Student: The target is a C-type lysozyme inhibitor domain-containing protein from Gammaproteobacteria.

Target sequence: MKKLIMAILLSIAVPAIAQAKPATCQIEDSGKTIYKGKCNFDPQGNGSFYISHPSFAKKLNFEGIMVWIESKDQAVVQATKLSGGASTWGEATRSQKEKACWVGDWFKVCTWAQ

Starting binder sequence: DEEEDEAGETFRALLEALQELRRRIREQPDGDVDRETFEMARELSRAFAGNPELQRLLLRVLLQ

Tutor: All structures and binding outcomes here are computed, not measured.

Student: E6A, S45F and L63F in the binder: keep or toss, going by predicted binding?

Tutor: Predicted binding is about unchanged, so the starting design remains the incumbent, our best so far. In helix 3, F63 reaches target W68, Q78 and T88 as well as V76. In helix 2, F45 packs against the target but loses serine's backbone hydrogen bond to target N46. Gains and losses may cancel; position 6 makes no steady contact.

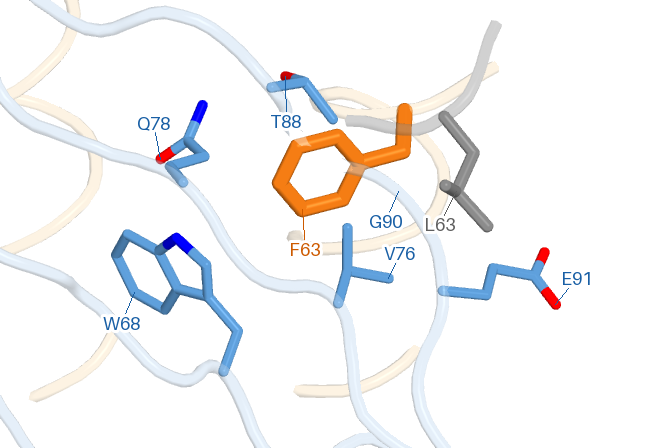
L63F near target W68, V76 and Q78, with the old side chain gray, the new one orange and target residues blue. Only one of the repeated predictions is pictured each time, with dashes for its possible hydrogen bonds; the text counts only contacts that most of the models share.

Student: Say we engineer in R35Q, F38L, F48M and G50E. Gain, loss or no real change?

Tutor: A large predicted loss. F38, in helix 2, lies against target M66, W68, Q78, T80 and A86, whereas the smaller leucine reaches only G85 and A86. Position 50 also loses its backbone hydrogen bond to target N46. The missing ring is a plausible culprit, though not isolated.

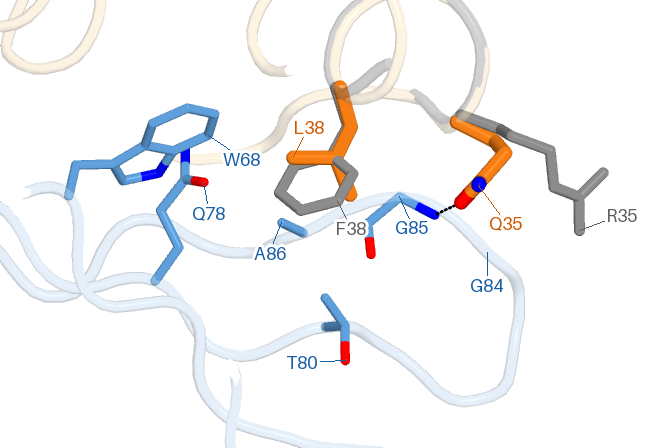
F38L and R35Q near target W68, T80, G85 and A86, with the old binder laid onto the new pose.

Student: Tell me whether R35K, A41V, R56V and L58M leave predicted binding better or worse.

Tutor: Much worse, the prediction says. K35 still touches target G84 but lacks arginine's hydrogen bond to the target's S83 backbone. M58 leaves target W68, V56 hardly reaches target E70, and the binder shifts.

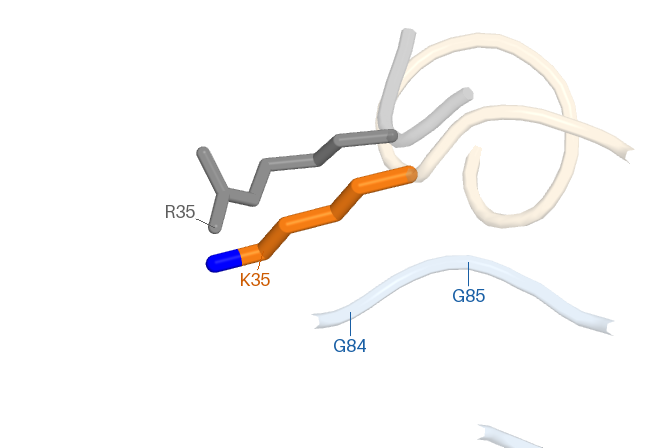
R35K near target G84 and G85, with the old binder laid onto the new pose.

Student: Compare the I25A, E43R, S45F, L62Q mutant with the incumbent: which is predicted to bind more tightly?

Tutor: The incumbent, by a wide predicted margin. L62 in helix 3 rests on target W68, which polar glutamine only grazes. S45F appeared earlier without net harm, so suspicion falls on L62Q, or on I25A disturbing the fold away from the interface.

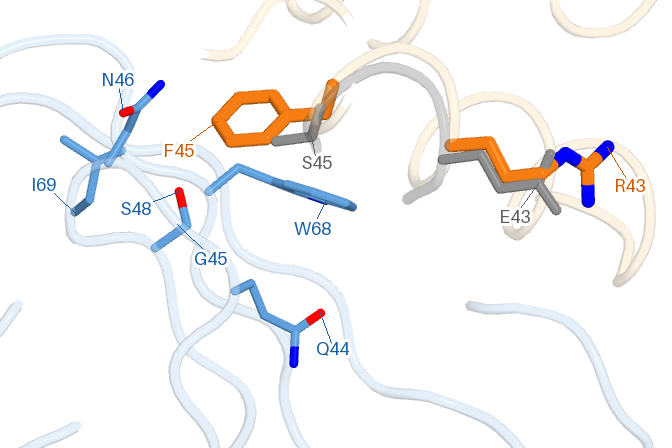
S45F and E43R with target Q44, N46, S48 and W68.

Student: Are V33H, S45I and F48Q likely to reinforce the interaction?

Tutor: No, they are predicted to undermine it badly. In the loop, H33 keeps the backbone pairing with target A86 and adds a hydrogen bond to target Q78. But I45 loses the bond to target N46, the binder moves, and its A41 leaves target W68.

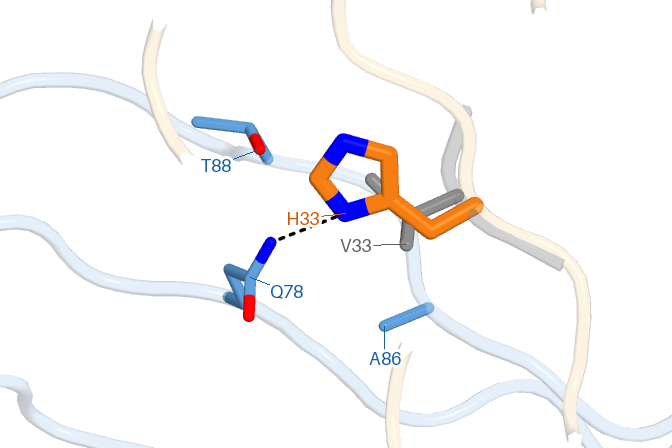
V33H with target Q78, A86 and T88.

Student: Would predicted binding be weaker or stronger with R35L, L58R, L59M and L63R?

Tutor: It is expected to be far weaker. The three helix 3 leucines together cover target W68 and V76, and none of their replacements packs on either. Charged arginines probably suit this nonpolar patch poorly. L35 also loses the bond to target S83.

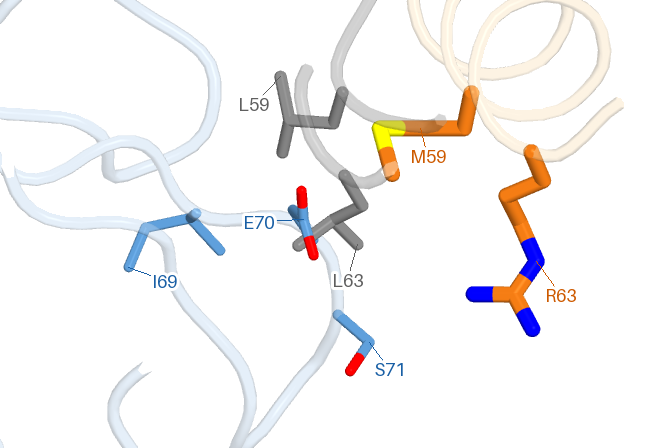
L59M and L63R near target I69, E70 and S71, with the old binder laid onto the new pose.

Student: G31N, D34T and R42Y: keep or toss?

Tutor: Toss; predicted binding falls sharply, with no reliable placement of the binder. In the incumbent, R42 hydrogen-bonds to target Q44 and lies along target M66 and W68. A rigid tyrosine may not manage both jobs, but the two loop mutations could also be responsible.

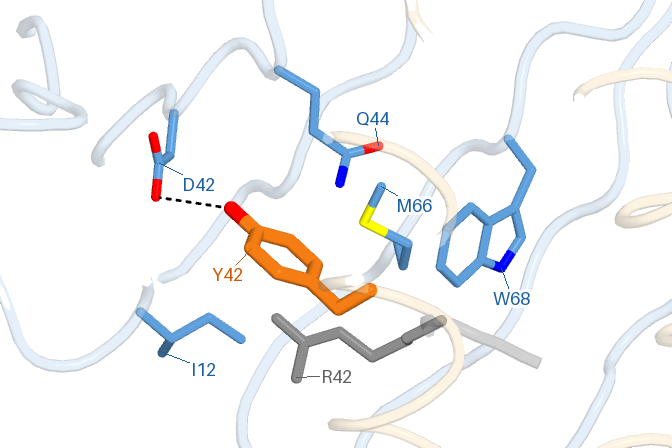
R42Y with target Q44, M66 and W68.

Student: Say we introduce G31R, F48A and G50M. Gain, loss or no real change?

Tutor: No real change is predicted, and the incumbent stays. R31 pairs with target T88 through its backbone, as glycine does, which may explain the tolerance. Position 48 only brushes target N46, and losing position 50's bond to that residue has no evident net cost.

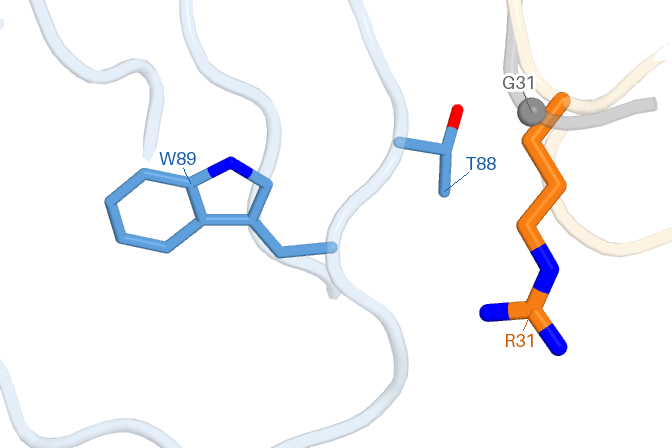
G31R with target T88 and W89.

Student: Do S45N, Q55S, L59F and L62M leave modelled binding better or worse?

Tutor: Worse, by the prediction. N45 hydrogen-bonds to the target backbone at Q44 and G45, and M62 stays on target W68. However, F59 leaves that tryptophan while reaching target I69 and A75, and the shorter S55 loses the bond to I69's backbone.

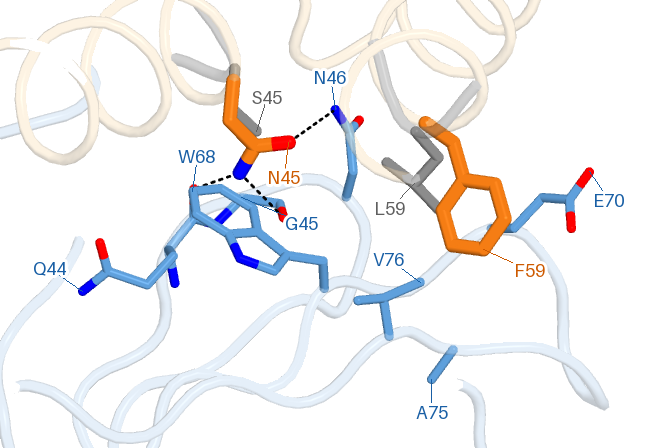
L59F and S45N near target Q44, W68 and V76, with the old binder laid onto the new pose.

Student: Which is expected to bind more tightly, the F38L, R60E, L62K, L63P mutant or the incumbent?

Tutor: The incumbent is predicted to, by far; the mutant finds no convincing position. It removes the F38 ring, reverses the charge that pairs with target E70, puts lysine where leucine met target W68, and introduces helix-breaking proline. Any of these could hurt.

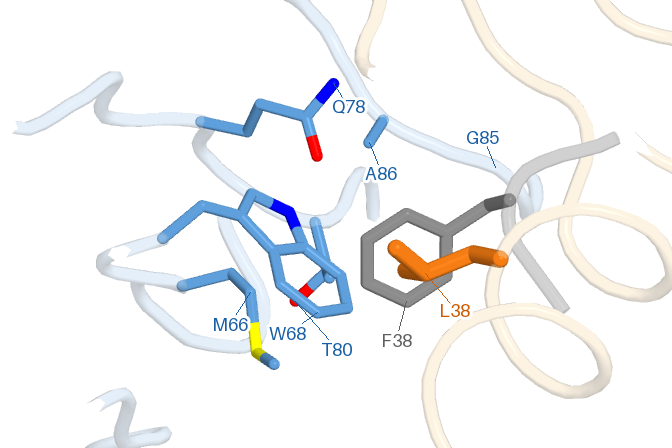
F38L with target M66, W68, T80 and A86.

Student: Is the interaction likely to be reinforced by V33I, S45T, A49L and L62K?

Tutor: No, it is predicted to be greatly undermined, and the binder's placement is too uncertain to read contacts from. L62K recurs with the same result, hinting that charge is unwelcome beside target W68, though the other mutations may contribute.

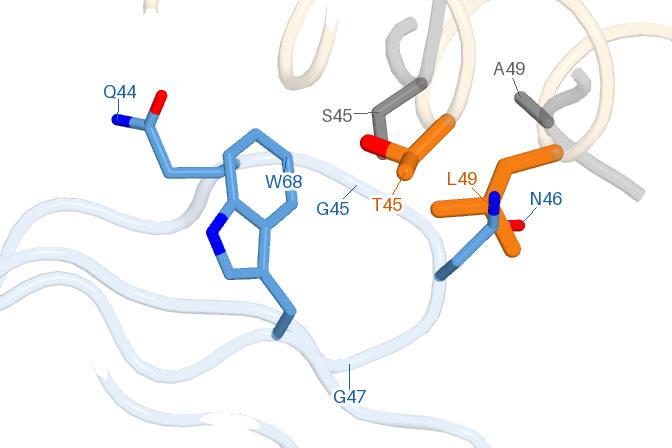
S45T and A49L near target G45, N46 and W68, with the mutant laid onto the earlier design's pose.

Student: Is the R35Q, A49E, L58E, L62Y mutant predicted to bind more weakly or more strongly?

Tutor: Much more weakly, as modelled. Y62 keeps contact with target W68, but E58 loses it, swapping a nonpolar neighbour of the ring for a charge. Q35 bonds to the target backbone at G85 instead of S83.

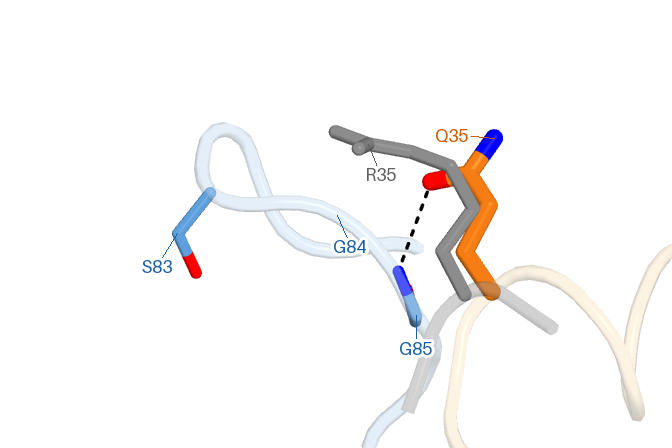
R35Q with target S83, G84 and G85.

Student: D34E, R46N, F48Y and L63R: keep or toss?

Tutor: Toss; predicted binding is far worse. E34 forms a salt bridge with target K81, and R63 with target E70 and E91. Yet the binder shifts, and its loop loses D32's bridge to K81 and the backbone pairing with target A86 and T88. The new charge pairs apparently cannot compensate.

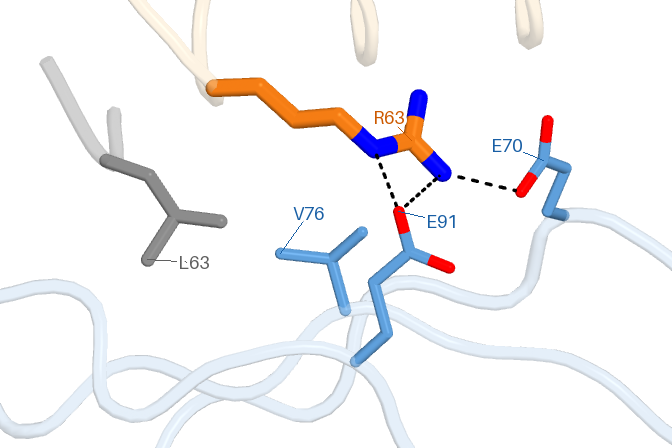
L63R near target E70, V76 and E91, with the old binder laid onto the new pose.

Student: Say we make F38M, A49Y and L63M. Gain, loss or no real change?

Tutor: A large computed loss. M38 keeps phenylalanine's partners except target T80, and M63 stays on target V76. Bonds from binder S45 to target N46 and binder Q55 to target I69 disappear, but the contacts hardly explain so big a drop.

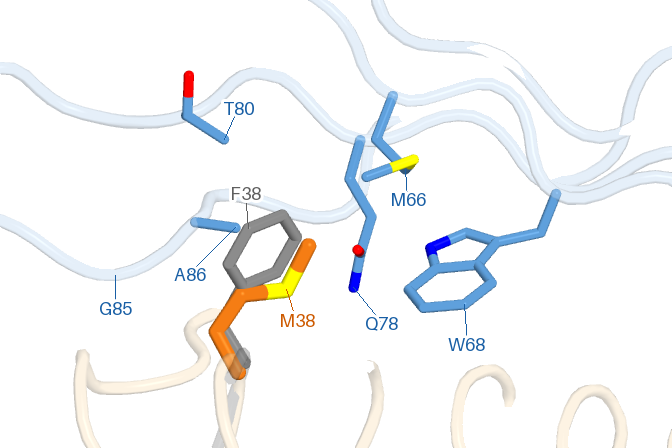
F38M with target M66, W68, T80 and A86.

Student: Tell me how predicted binding with D32N, A41L, L59N and L63V compares with the incumbent's.

Tutor: Considerably worse, as modelled. Neutral N32 cannot keep the salt bridge with target K81. N59 bonds to the target's I69 backbone but gives up packing on W68 and V76, and the shorter V63 leaves V76 too.

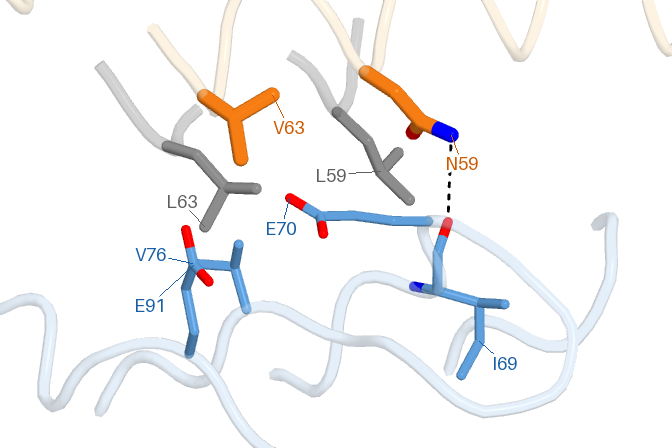
L59N and L63V near target I69, E70 and V76, with the old binder laid onto the new pose.

Student: Compare the S45N, L57R, L59F, L63F mutant with the incumbent: which is expected to bind more tightly?

Tutor: The mutant is predicted to, and it becomes the incumbent with all four mutations. The binder shifts, with F59 and F63 both on target W68 and V76. N45 bonds to the target's Q44 backbone, while R57 makes no steady contact. S45N and L59F were in a mutant predicted to be weaker and L63F in a neutral one, so the two rings may work best together.

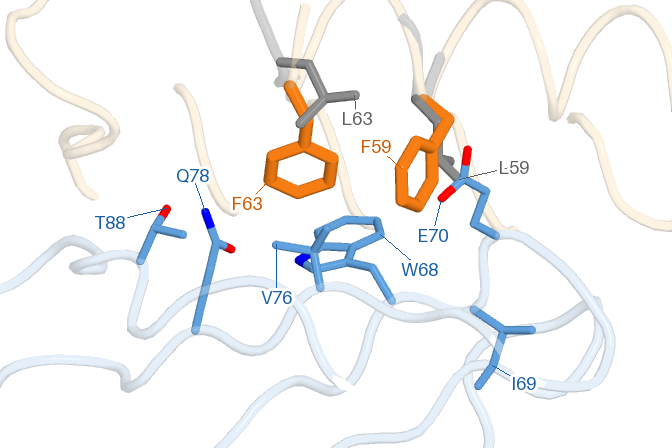
L59F and L63F near target W68, V76 and Q78, with the old binder laid onto the new pose.

Student: Are M40L, Q55S and L62Y likely to reinforce the interaction?

Tutor: Yes, they are predicted to, and all three carry forward into a new incumbent. Y62 packs on target W68 like leucine, but also packs on and hydrogen-bonds to target Q78. S55 keeps the bond to target N46, and L40 has no lasting target contact. Tyrosine may supply the gain, though it appeared alongside L58E in a mutant predicted to be much weaker, so context seems to matter.

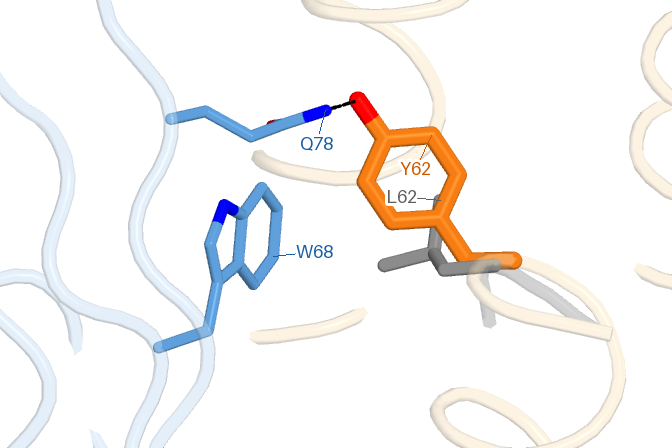
L62Y with target W68 and Q78.

Student: Would F11R, Q19E and E36P weaken or strengthen predicted binding?

Tutor: Probably neither, so the incumbent stands. None of these positions, two in helix 1 and one in helix 2, steadily touches the target before or after, which fits the neutral prediction.

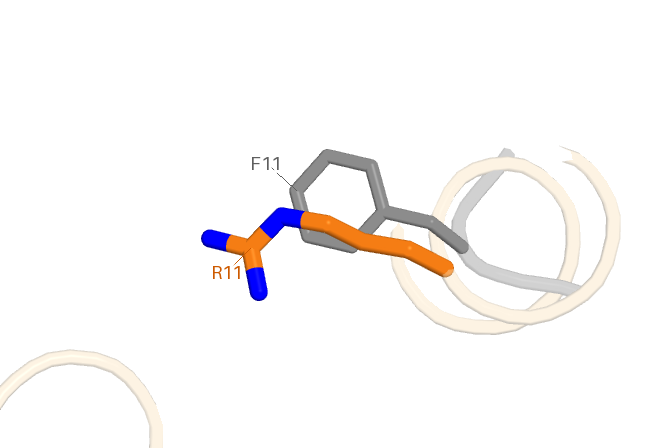
F11R, with no target residue close enough to draw.

Student: D34E, E43L and F59Y: keep or toss?

Tutor: Toss; predicted binding drops steeply. Y59 hydrogen-bonds to target S48 and the I69 backbone but leaves V76, and L43 picks up target L9 and I12. The binder shifts, and E34 again takes target K81 while D32 loses it, suggesting that the two acids compete.

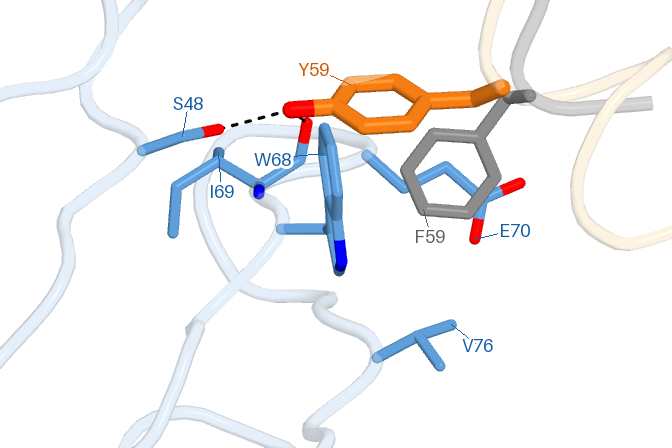
F59Y with target S48, W68, I69 and V76.

Student: Which design is best overall?

Tutor: The one carrying M40L, S45N, Q55S, L57R, L59F, L62Y and L63F, predicted to bind better than the start: DEEEDEAGETFRALLEALQELRRRIREQPDGDVDRETFELARELNRAFAGNPELSRRLFRVYFQ

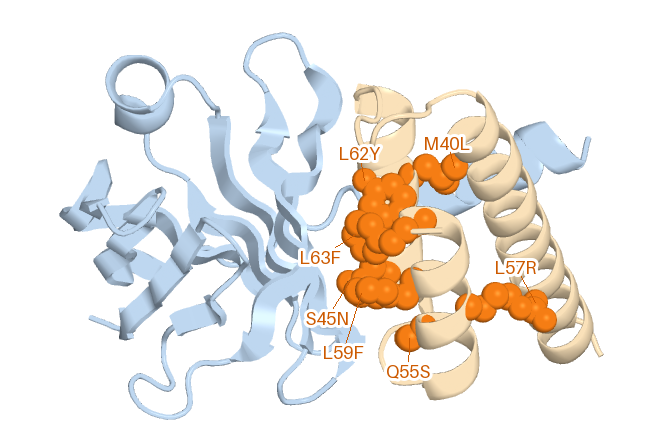
The final complex, with the target pale blue, the binder pale orange and side chains differing from the start as orange spheres.

Student: What does this target want from a binder?

Tutor: The predictions favor surrounding target W68 and neighbouring M66 and V76 with nonpolar packing: phenylalanines at binder positions 38, 59 and 63, tyrosine at 62 to reach target Q78 too, and small A41. Around that core, they favor binder R42, N45 and S55 hydrogen-bonding along target Q44 to N46. The binder's loop at 31 to 33 should keep its backbone pairing with target A86 and T88, with D32 holding target K81.

The predictions disfavor replacing binder F38, R35 or L58, putting charges at 58, 62 or 63, and lengthening D34 to glutamate. Extra polar bonds tend not to help when packing or the loop pairing is lost. Since every mutant combines several mutations, each single-position preference remains an inference.